Mutating a minibinder against an AraC family regulator

The target is an AraC family transcription regulator from Actinomycetes, possibly a single domain of it.

Target sequence: MAHTLRDLLDDRLRPGVSLDEAARLLHAHPTHLVRAFGAAFGIAPHQYLMARRVELARRLLLDGRTPTAVAAETGFYDQSHLTRHFKRILGVTPGRYARAAPVHRR

Starting binder: MIDEKFEELLRFYRENPGERIKSVVESEEGRRLLEEMRRAAVENPRKASSELFTMFVVFALALRRRRRR

The two are predicted to dock like this:
Amino acid sequence: MAHTLRDLLDDRLRPGVSLDEAARLLHAHPTHLVRAFGAAFGIAPHQYLMARRVELARRLLLDGRTPTAVAAETGFYDQSHLTRHFKRILGVTPGRYARAAPVHRR
Amino acid sequence: MIDEKFEELLRFYRENPGERIKSVVESEEGRRLLEEMRRAAVENPRKASSELFTMFVVFALALRRRRRR
């Protein structure tokens, strides 16, 4: 159950998945889904989704995409929403992160 | 190499994620390692695998939320 929900979240990163929608799709009780996910992964499903969105955003920034484009492609509401979460986690804005990172192909 | 201790943390976490995430975020050593991971992610952004980076973000979110239960 928990791994199935993880896979669903991975598959639907941009639009996201509500708990009620996930429960319907997996034919499971919403409370059980959240509990099973927490036991298996140590965080709530929405936190996992955010983590995957931030990870994808990181990769797209390194590929040279603008923060505005990245926000749209990763399911953030807008650039400001992306920036708030990205800075909270990494300590720098998406723009600074892209500039601080070497742009050289490895 | 700095990513060797990060890979060790990944293996440690994967054995029992629900319990191990608490051990990491509640200890001073774990929080210090997370700060090292944060700095490494900014300074050498292409070195971490997607799985390793995702784990770092998971820990960062857990630290801020202090997983209520």

Every structure and outcome here comes from prediction, with nothing measured in an assay.

The first mutant puts glutamate in place of the binder's Gly18, methionine in place of Phe53 and serine in place of Arg65. Gly18 skims target residues Gly38 to Gly42, Phe53 lies against the target's Val54, Glu55, Arg58 and Leu90, and Arg65 hydrogen-bonds to its His46. Computed binding goes down sharply, with no reliable pose. Losing a ring that spans so much surface is a plausible cause, but the mutations cannot be separated.

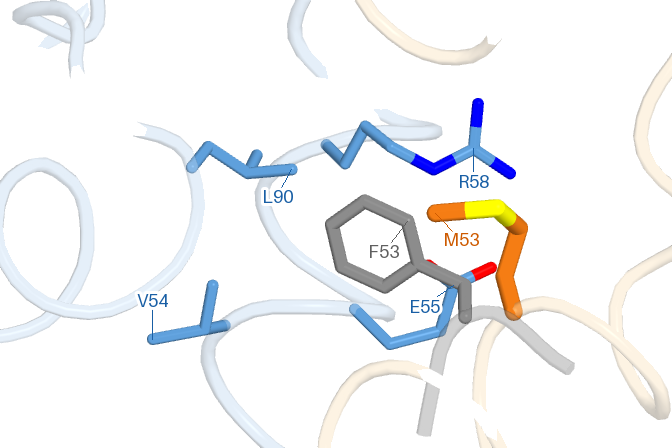
Methionine in place of Phe53 by target Val54, Glu55, Arg58 and Leu90, with the old side chain gray, the new one orange and target residues blue. Here and below, any dashes link polar atoms that lie close in one sampled model; the text counts only contacts that most of the models share.

Returning to the starting design, the next has isoleucine in place of Ala41, which grazes target Leu90 and Tyr97, and asparagine in place of Arg65, the partner of target His46. Computed binding goes up, and this becomes the incumbent. Ile41 still only grazes, while Asn65 hydrogen-bonds to target Gln47, a natural pairing of amides. The binder's loop gains contacts, Pro45 with target Ala100 and Ala48 with target Arg58, though Tyr13 loses its bond to the target backbone. Either mutation could be responsible.

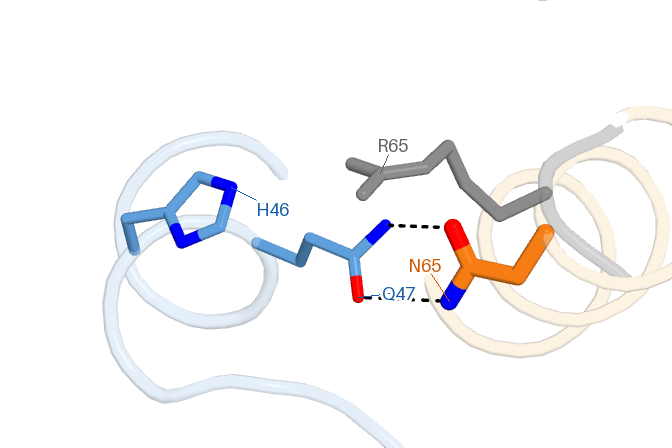
Asparagine in place of Arg65, with target His46 and Gln47.

Leucine then goes in place of loop residue Arg46, which touches target Leu62 and bonds to its backbone, and isoleucine in place of Val58, which rests on target Ile43. Computed binding holds level, and neither is kept. Leu46 retains the packing without the bond, and Ile58 also reaches target Tyr48, so a small loss and gain may cancel.

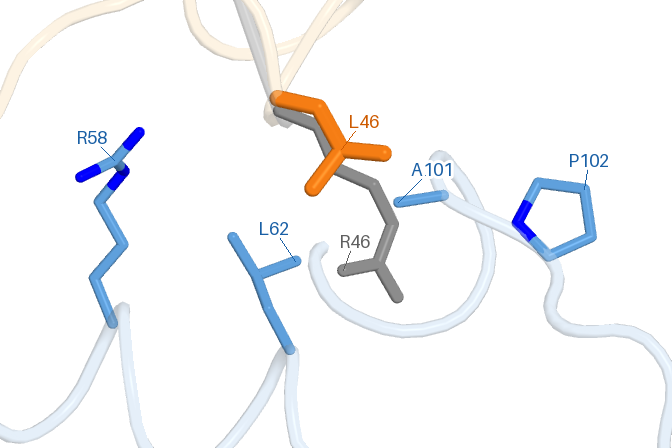
Leucine in place of Arg46, with target Arg58, Leu62, Ala101 and Pro102.

Another mutant has phenylalanine in place of Ile21, glutamate in place of Arg38 and valine in place of Asn65. The old residues respectively cover target Gly42, bond to the backbone of target Leu90, and pair with target Gln47. Computed binding goes far down, and the complex cannot be modelled convincingly. Neither glutamate nor valine can donate a side-chain hydrogen bond, and a ring may be too bulky against the target's glycine.

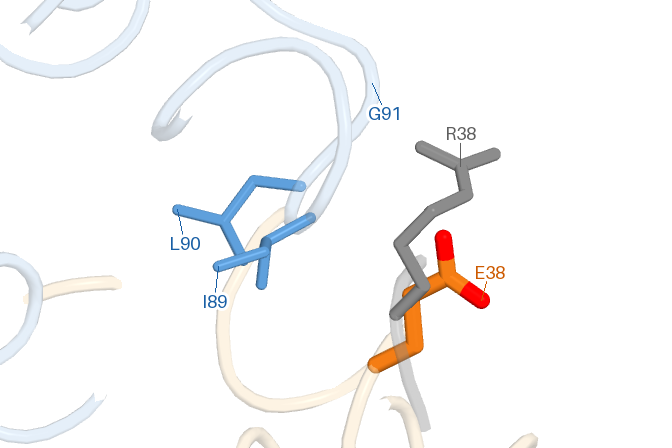
Glutamate in place of Arg38, with target Ile89, Leu90 and Gly91.

Along the binder's fourth helix come isoleucine in place of Phe53, methionine in place of Phe56 and lysine in place of Arg64. Both rings touch target Leu90, Phe53 as part of its broad patch, and Arg64 lies against target Arg88, bonding to its backbone. The result is a large step down in computed binding. Met56 reaches target Ile89 and Leu90, but Ile53 loses target Val54 and Leu90, and Lys64 keeps only the nearby like charge. I suspect isoleucine is too short to stand in for the ring.

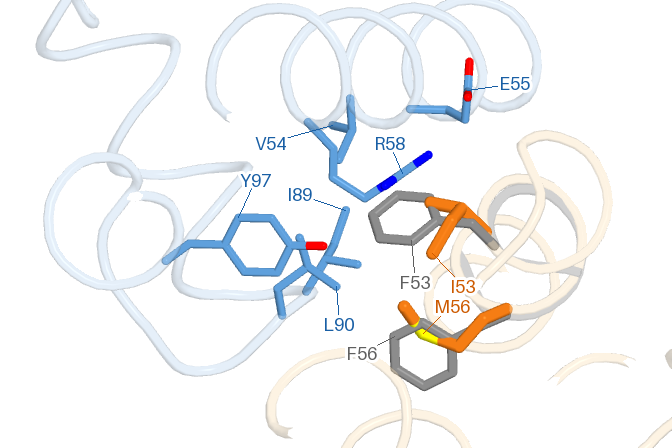
Isoleucine in place of Phe53 and methionine in place of Phe56, with target Val54, Glu55, Arg58, Ile89 and Leu90.

In the loop, glutamate goes in place of Pro45 and methionine in place of Ala48. Both old residues bond through their backbones to target Arg58, and the proline also bonds to target Tyr97 and nestles among Leu62, Tyr97 and Ala100. Computed binding goes down. Glu45 keeps only the Arg58 bond, Met48 loses its own, and the binder's Arg46 lets go of the target backbone. Proline probably both shapes the loop and suits this nonpolar patch better than a charge does.

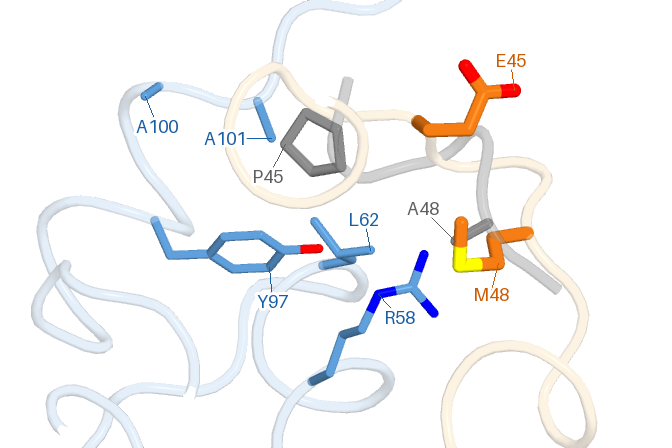
Glutamate in place of Pro45 and methionine in place of Ala48, with target Arg58, Leu62, Tyr97 and Ala100.

Next come leucine in place of Ile41, at the fringe of target Leu90 and Tyr97, and methionine in place of Phe59, which has no lasting target contact. Computed binding is essentially unchanged, and the incumbent stays. Leu41 just brushes target Tyr97 and Met59 finds no partner, as expected of peripheral positions.

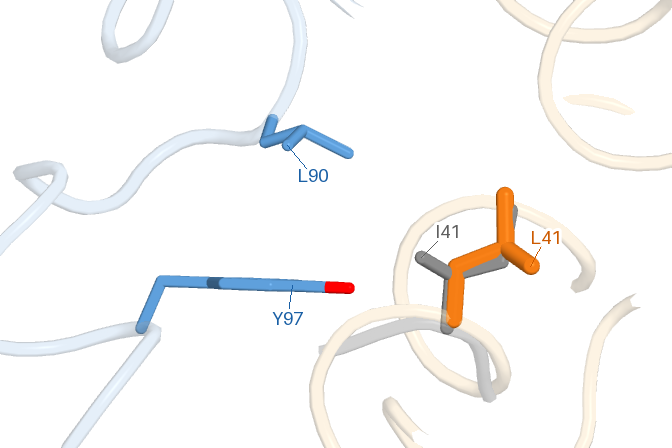
Leucine in place of Ile41, with target Leu90 and Tyr97.

The following mutant has leucine in place of Val57, which sits on target Ala51 and Ile89, and alanine in place of Leu61, which meets target Gln47 and Ile89. Down goes computed binding. Leu57 extends to target Val54 and Glu55, but the binder's Phe53 loses that valine, and Ala61 hardly reaches the target. Crowding at one position and a gap at the other could each contribute.

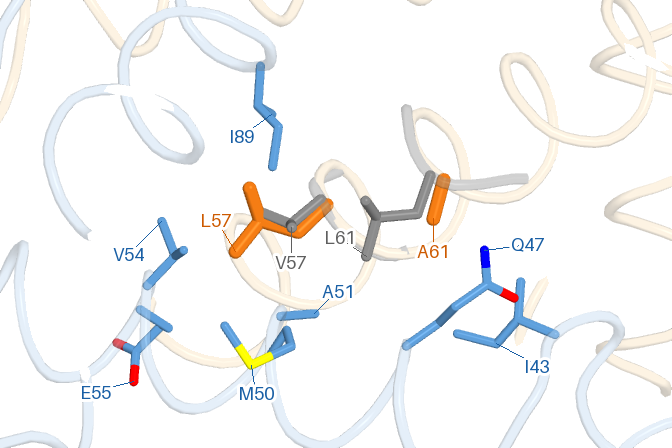
Leucine in place of Val57 and alanine in place of Leu61, with target Gln47, Ala51, Val54, Glu55 and Ile89.

A single mutation puts valine in place of Ile21, over target Gly42. Computed binding goes up, making this the incumbent. Val21 keeps the same contact, and the binder's distant Arg46 now meets target Ala101. The gain belongs to valine, perhaps because a smaller side chain seats better on a glycine, though the local contacts do not explain it.

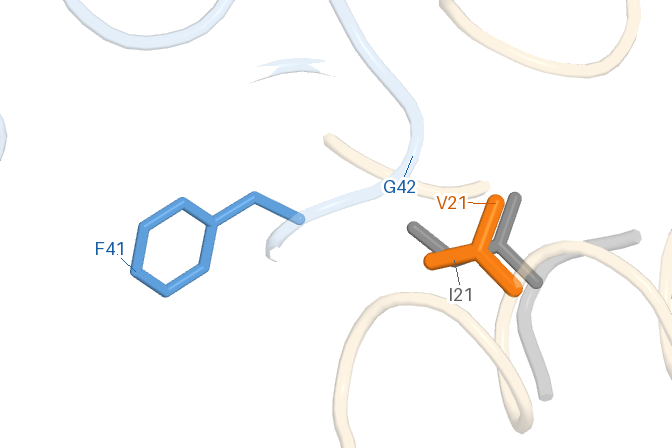
Valine in place of Ile21, with target Phe41 and Gly42.

Now glutamate in place of Pro45 is paired with valine in place of Phe56. The proline's patch on the target runs from Leu62 and Tyr97 to Ala100 and Ala101, and the ring rests on target Leu90. Computed binding goes down steeply, leaving no trustworthy pose. Both mutants with Glu45 fare poorly, and shrinking the ring probably removes further nonpolar contact here.

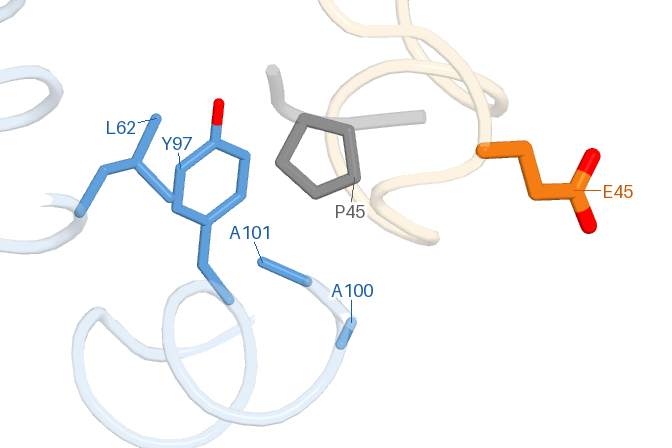
Glutamate in place of Pro45, laid onto the earlier design's pose, with target Leu62, Tyr97, Ala100 and Ala101.

Lysine is then tried in place of Arg39, a third-helix residue with no regular target partner. Computed binding stays put, and the mutation is not kept. Lysine preserves the charge and likewise stays clear of the target.

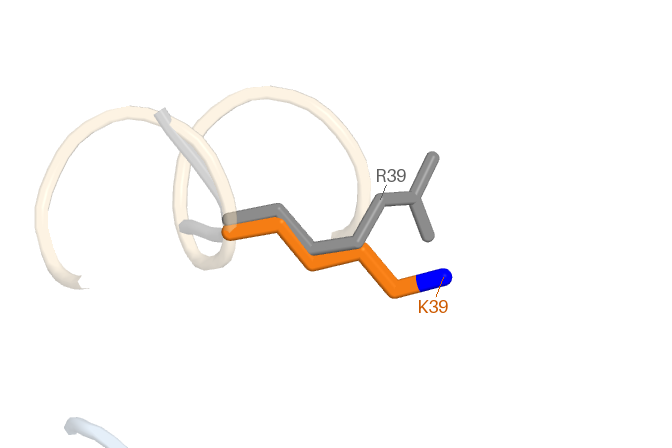
Lysine in place of Arg39, with no target residue near enough to draw.

The next mutant has leucine in place of Thr54, alanine in place of Val57 and tyrosine in place of Arg66. Thr54 lightly touches target Ala51, Arg52 and Glu55, Val57 sits on target Ala51 and Ile89, and Arg66 makes no consistent contact. Computed binding goes up, and all three pass into the new incumbent. Leu54 settles on target Ala51 and Arg52, Ala57 keeps valine's partners, and Tyr66 remains unengaged. The binder's Phe56 and Ala60 gain target Ile89, and Arg46 bonds to the backbone of target Pro102, although Pro45 loses its backbone bonds. Alanine may let the helix sit closer while leucine fills space beside it, but neither is tested alone.

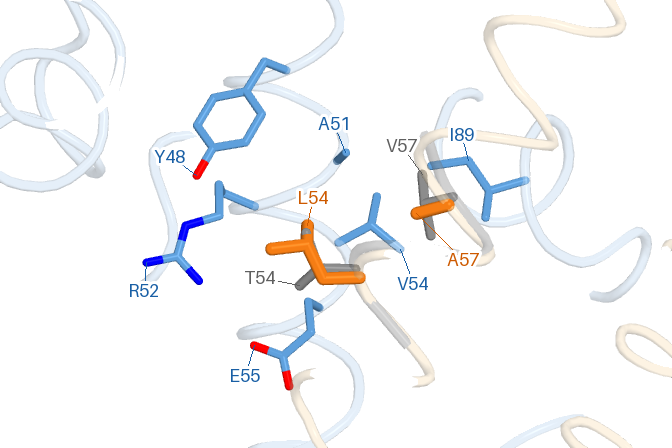
Leucine in place of Thr54 and alanine in place of Val57, with target Ala51, Arg52, Glu55 and Ile89.

Methionine follows in place of Gly18, which bonds backbone to backbone with target Ala40, along with lysine in place of Arg64, which leans on target Arg88. This sends computed binding down. Met18 keeps the bond and adds packing on target Ala39, Ala40 and Gly42, and Lys64 still touches target Arg88. However, the binder's Val21 comes off target Gly42, Val42 off target Leu90, and Arg46 off target Pro102. A side chain at position 18 may wedge the binder away, although lysine could share the blame.

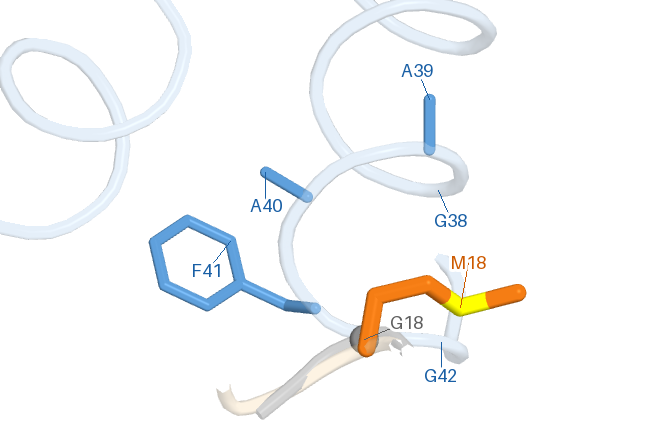
Methionine in place of Gly18, with target residues Gly38 to Gly42.

Proline then goes in place of Ala48, whose backbone bonds to target Arg58, and tyrosine in place of Phe56, which covers target Ile89 and Leu90. There is no real change in computed binding, so the incumbent remains. Pro48 preserves the bond, and Tyr56 keeps the packing while adding a bond to the backbone of target Ile89. The binder's Pro45 regains its backbone bonds but leaves target Leu62. The extra bonds may only repay that loss and the cost of shedding water.

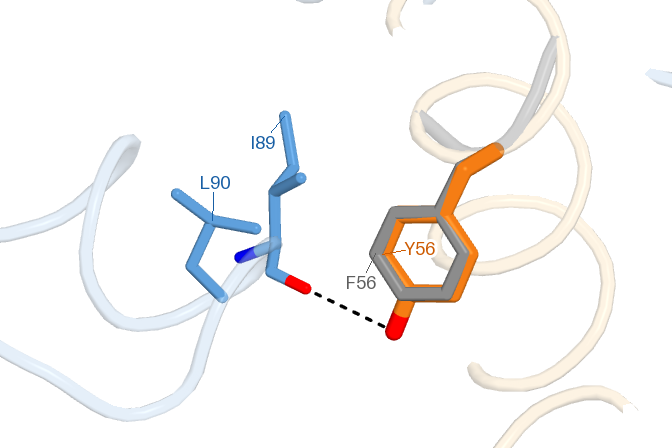
Tyrosine in place of Phe56, with target Ile89 and Leu90.

Another mutant carries leucine in place of Arg46, tyrosine in place of Ser49 and threonine in place of Phe53. Arg46 bonds to the target backbone at Leu62 and Pro102, Ser49 grazes target Arg58, and Phe53 spans its patch from target Val54 to Leu90. Computed binding goes down heavily, with no credible pose. Leu46 was tolerated earlier, before the Pro102 bond existed, so suspicion falls mainly on the missing ring or a bulky tyrosine in the loop.

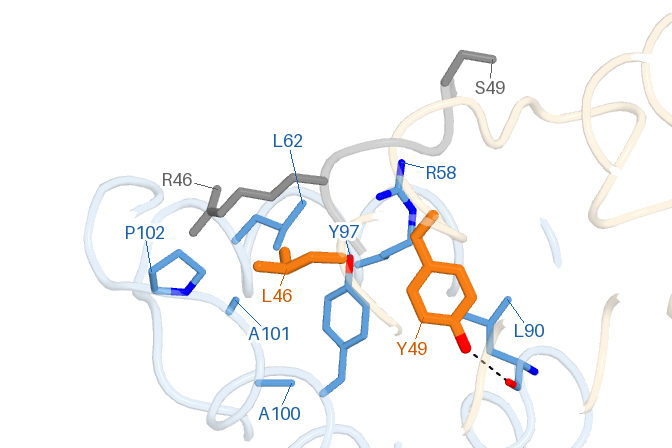
Leucine in place of Arg46 and tyrosine in place of Ser49, with target Arg58, Leu62, Ala101 and Pro102.

Valine is tried in place of Ile41, still marginal to target Leu90 and Tyr97, with arginine in place of Ala57, tucked against target Ala51 and Ile89. Computed binding goes a long way down, and no dependable complex emerges. Position 41 has accepted several aliphatic residues, so the likelier cause is a long, charged side chain in a tight nonpolar site.

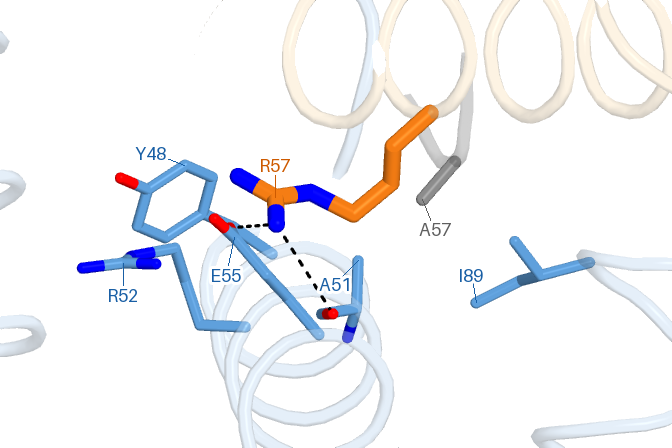
Arginine in place of Ala57, with target Tyr48, Ala51, Arg52, Glu55 and Ile89.

The best design overall is the incumbent carrying Val21, Ile41, Leu54, Ala57, Asn65 and Tyr66. Its computed binding is far above the start's, and its interface is predicted with confidence.

Final binder: MIDEKFEELLRFYRENPGERVKSVVESEEGRRLLEEMRRAIVENPRKASSELFLMFAVFALALRNYRRR

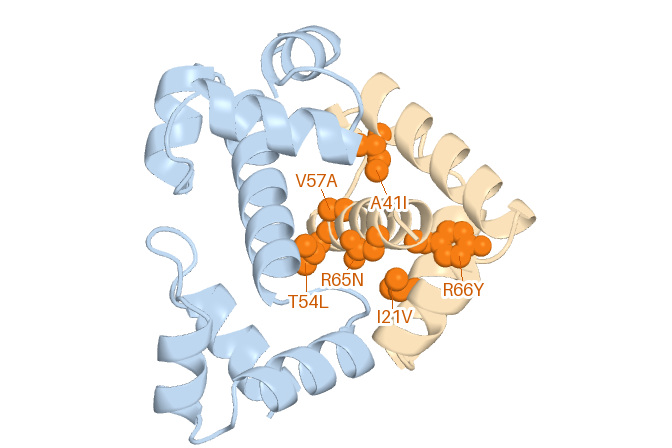
The final complex, with the target pale blue, the binder pale orange and side chains that differ from the start as orange spheres.

The predictions favor a largely nonpolar fourth helix laid across the target's Ala51, Val54, Ile89 and Leu90. On the binder, that means phenylalanine at 53, an aromatic ring at 56, leucines at 54 and 61, and a small residue at 57. They also favor proline at 45 against target Leu62 and Tyr97, and glycine at 18 and valine at 21 where the binder meets target Ala40 to Gly42. Around the edges, the favored design uses Arg38 and Arg46 to bond to the target backbone, and Asn65 to pair with target Gln47. Binder positions 39, 41 and 59 appear tolerant of conservative changes.

The predictions disfavor removing the ring at 53, putting glutamate at 45, or adding bulk at 18, 21 or 57. Most of these lessons rest on combined mutations, and valine at 21 is the only predicted gain shown in isolation.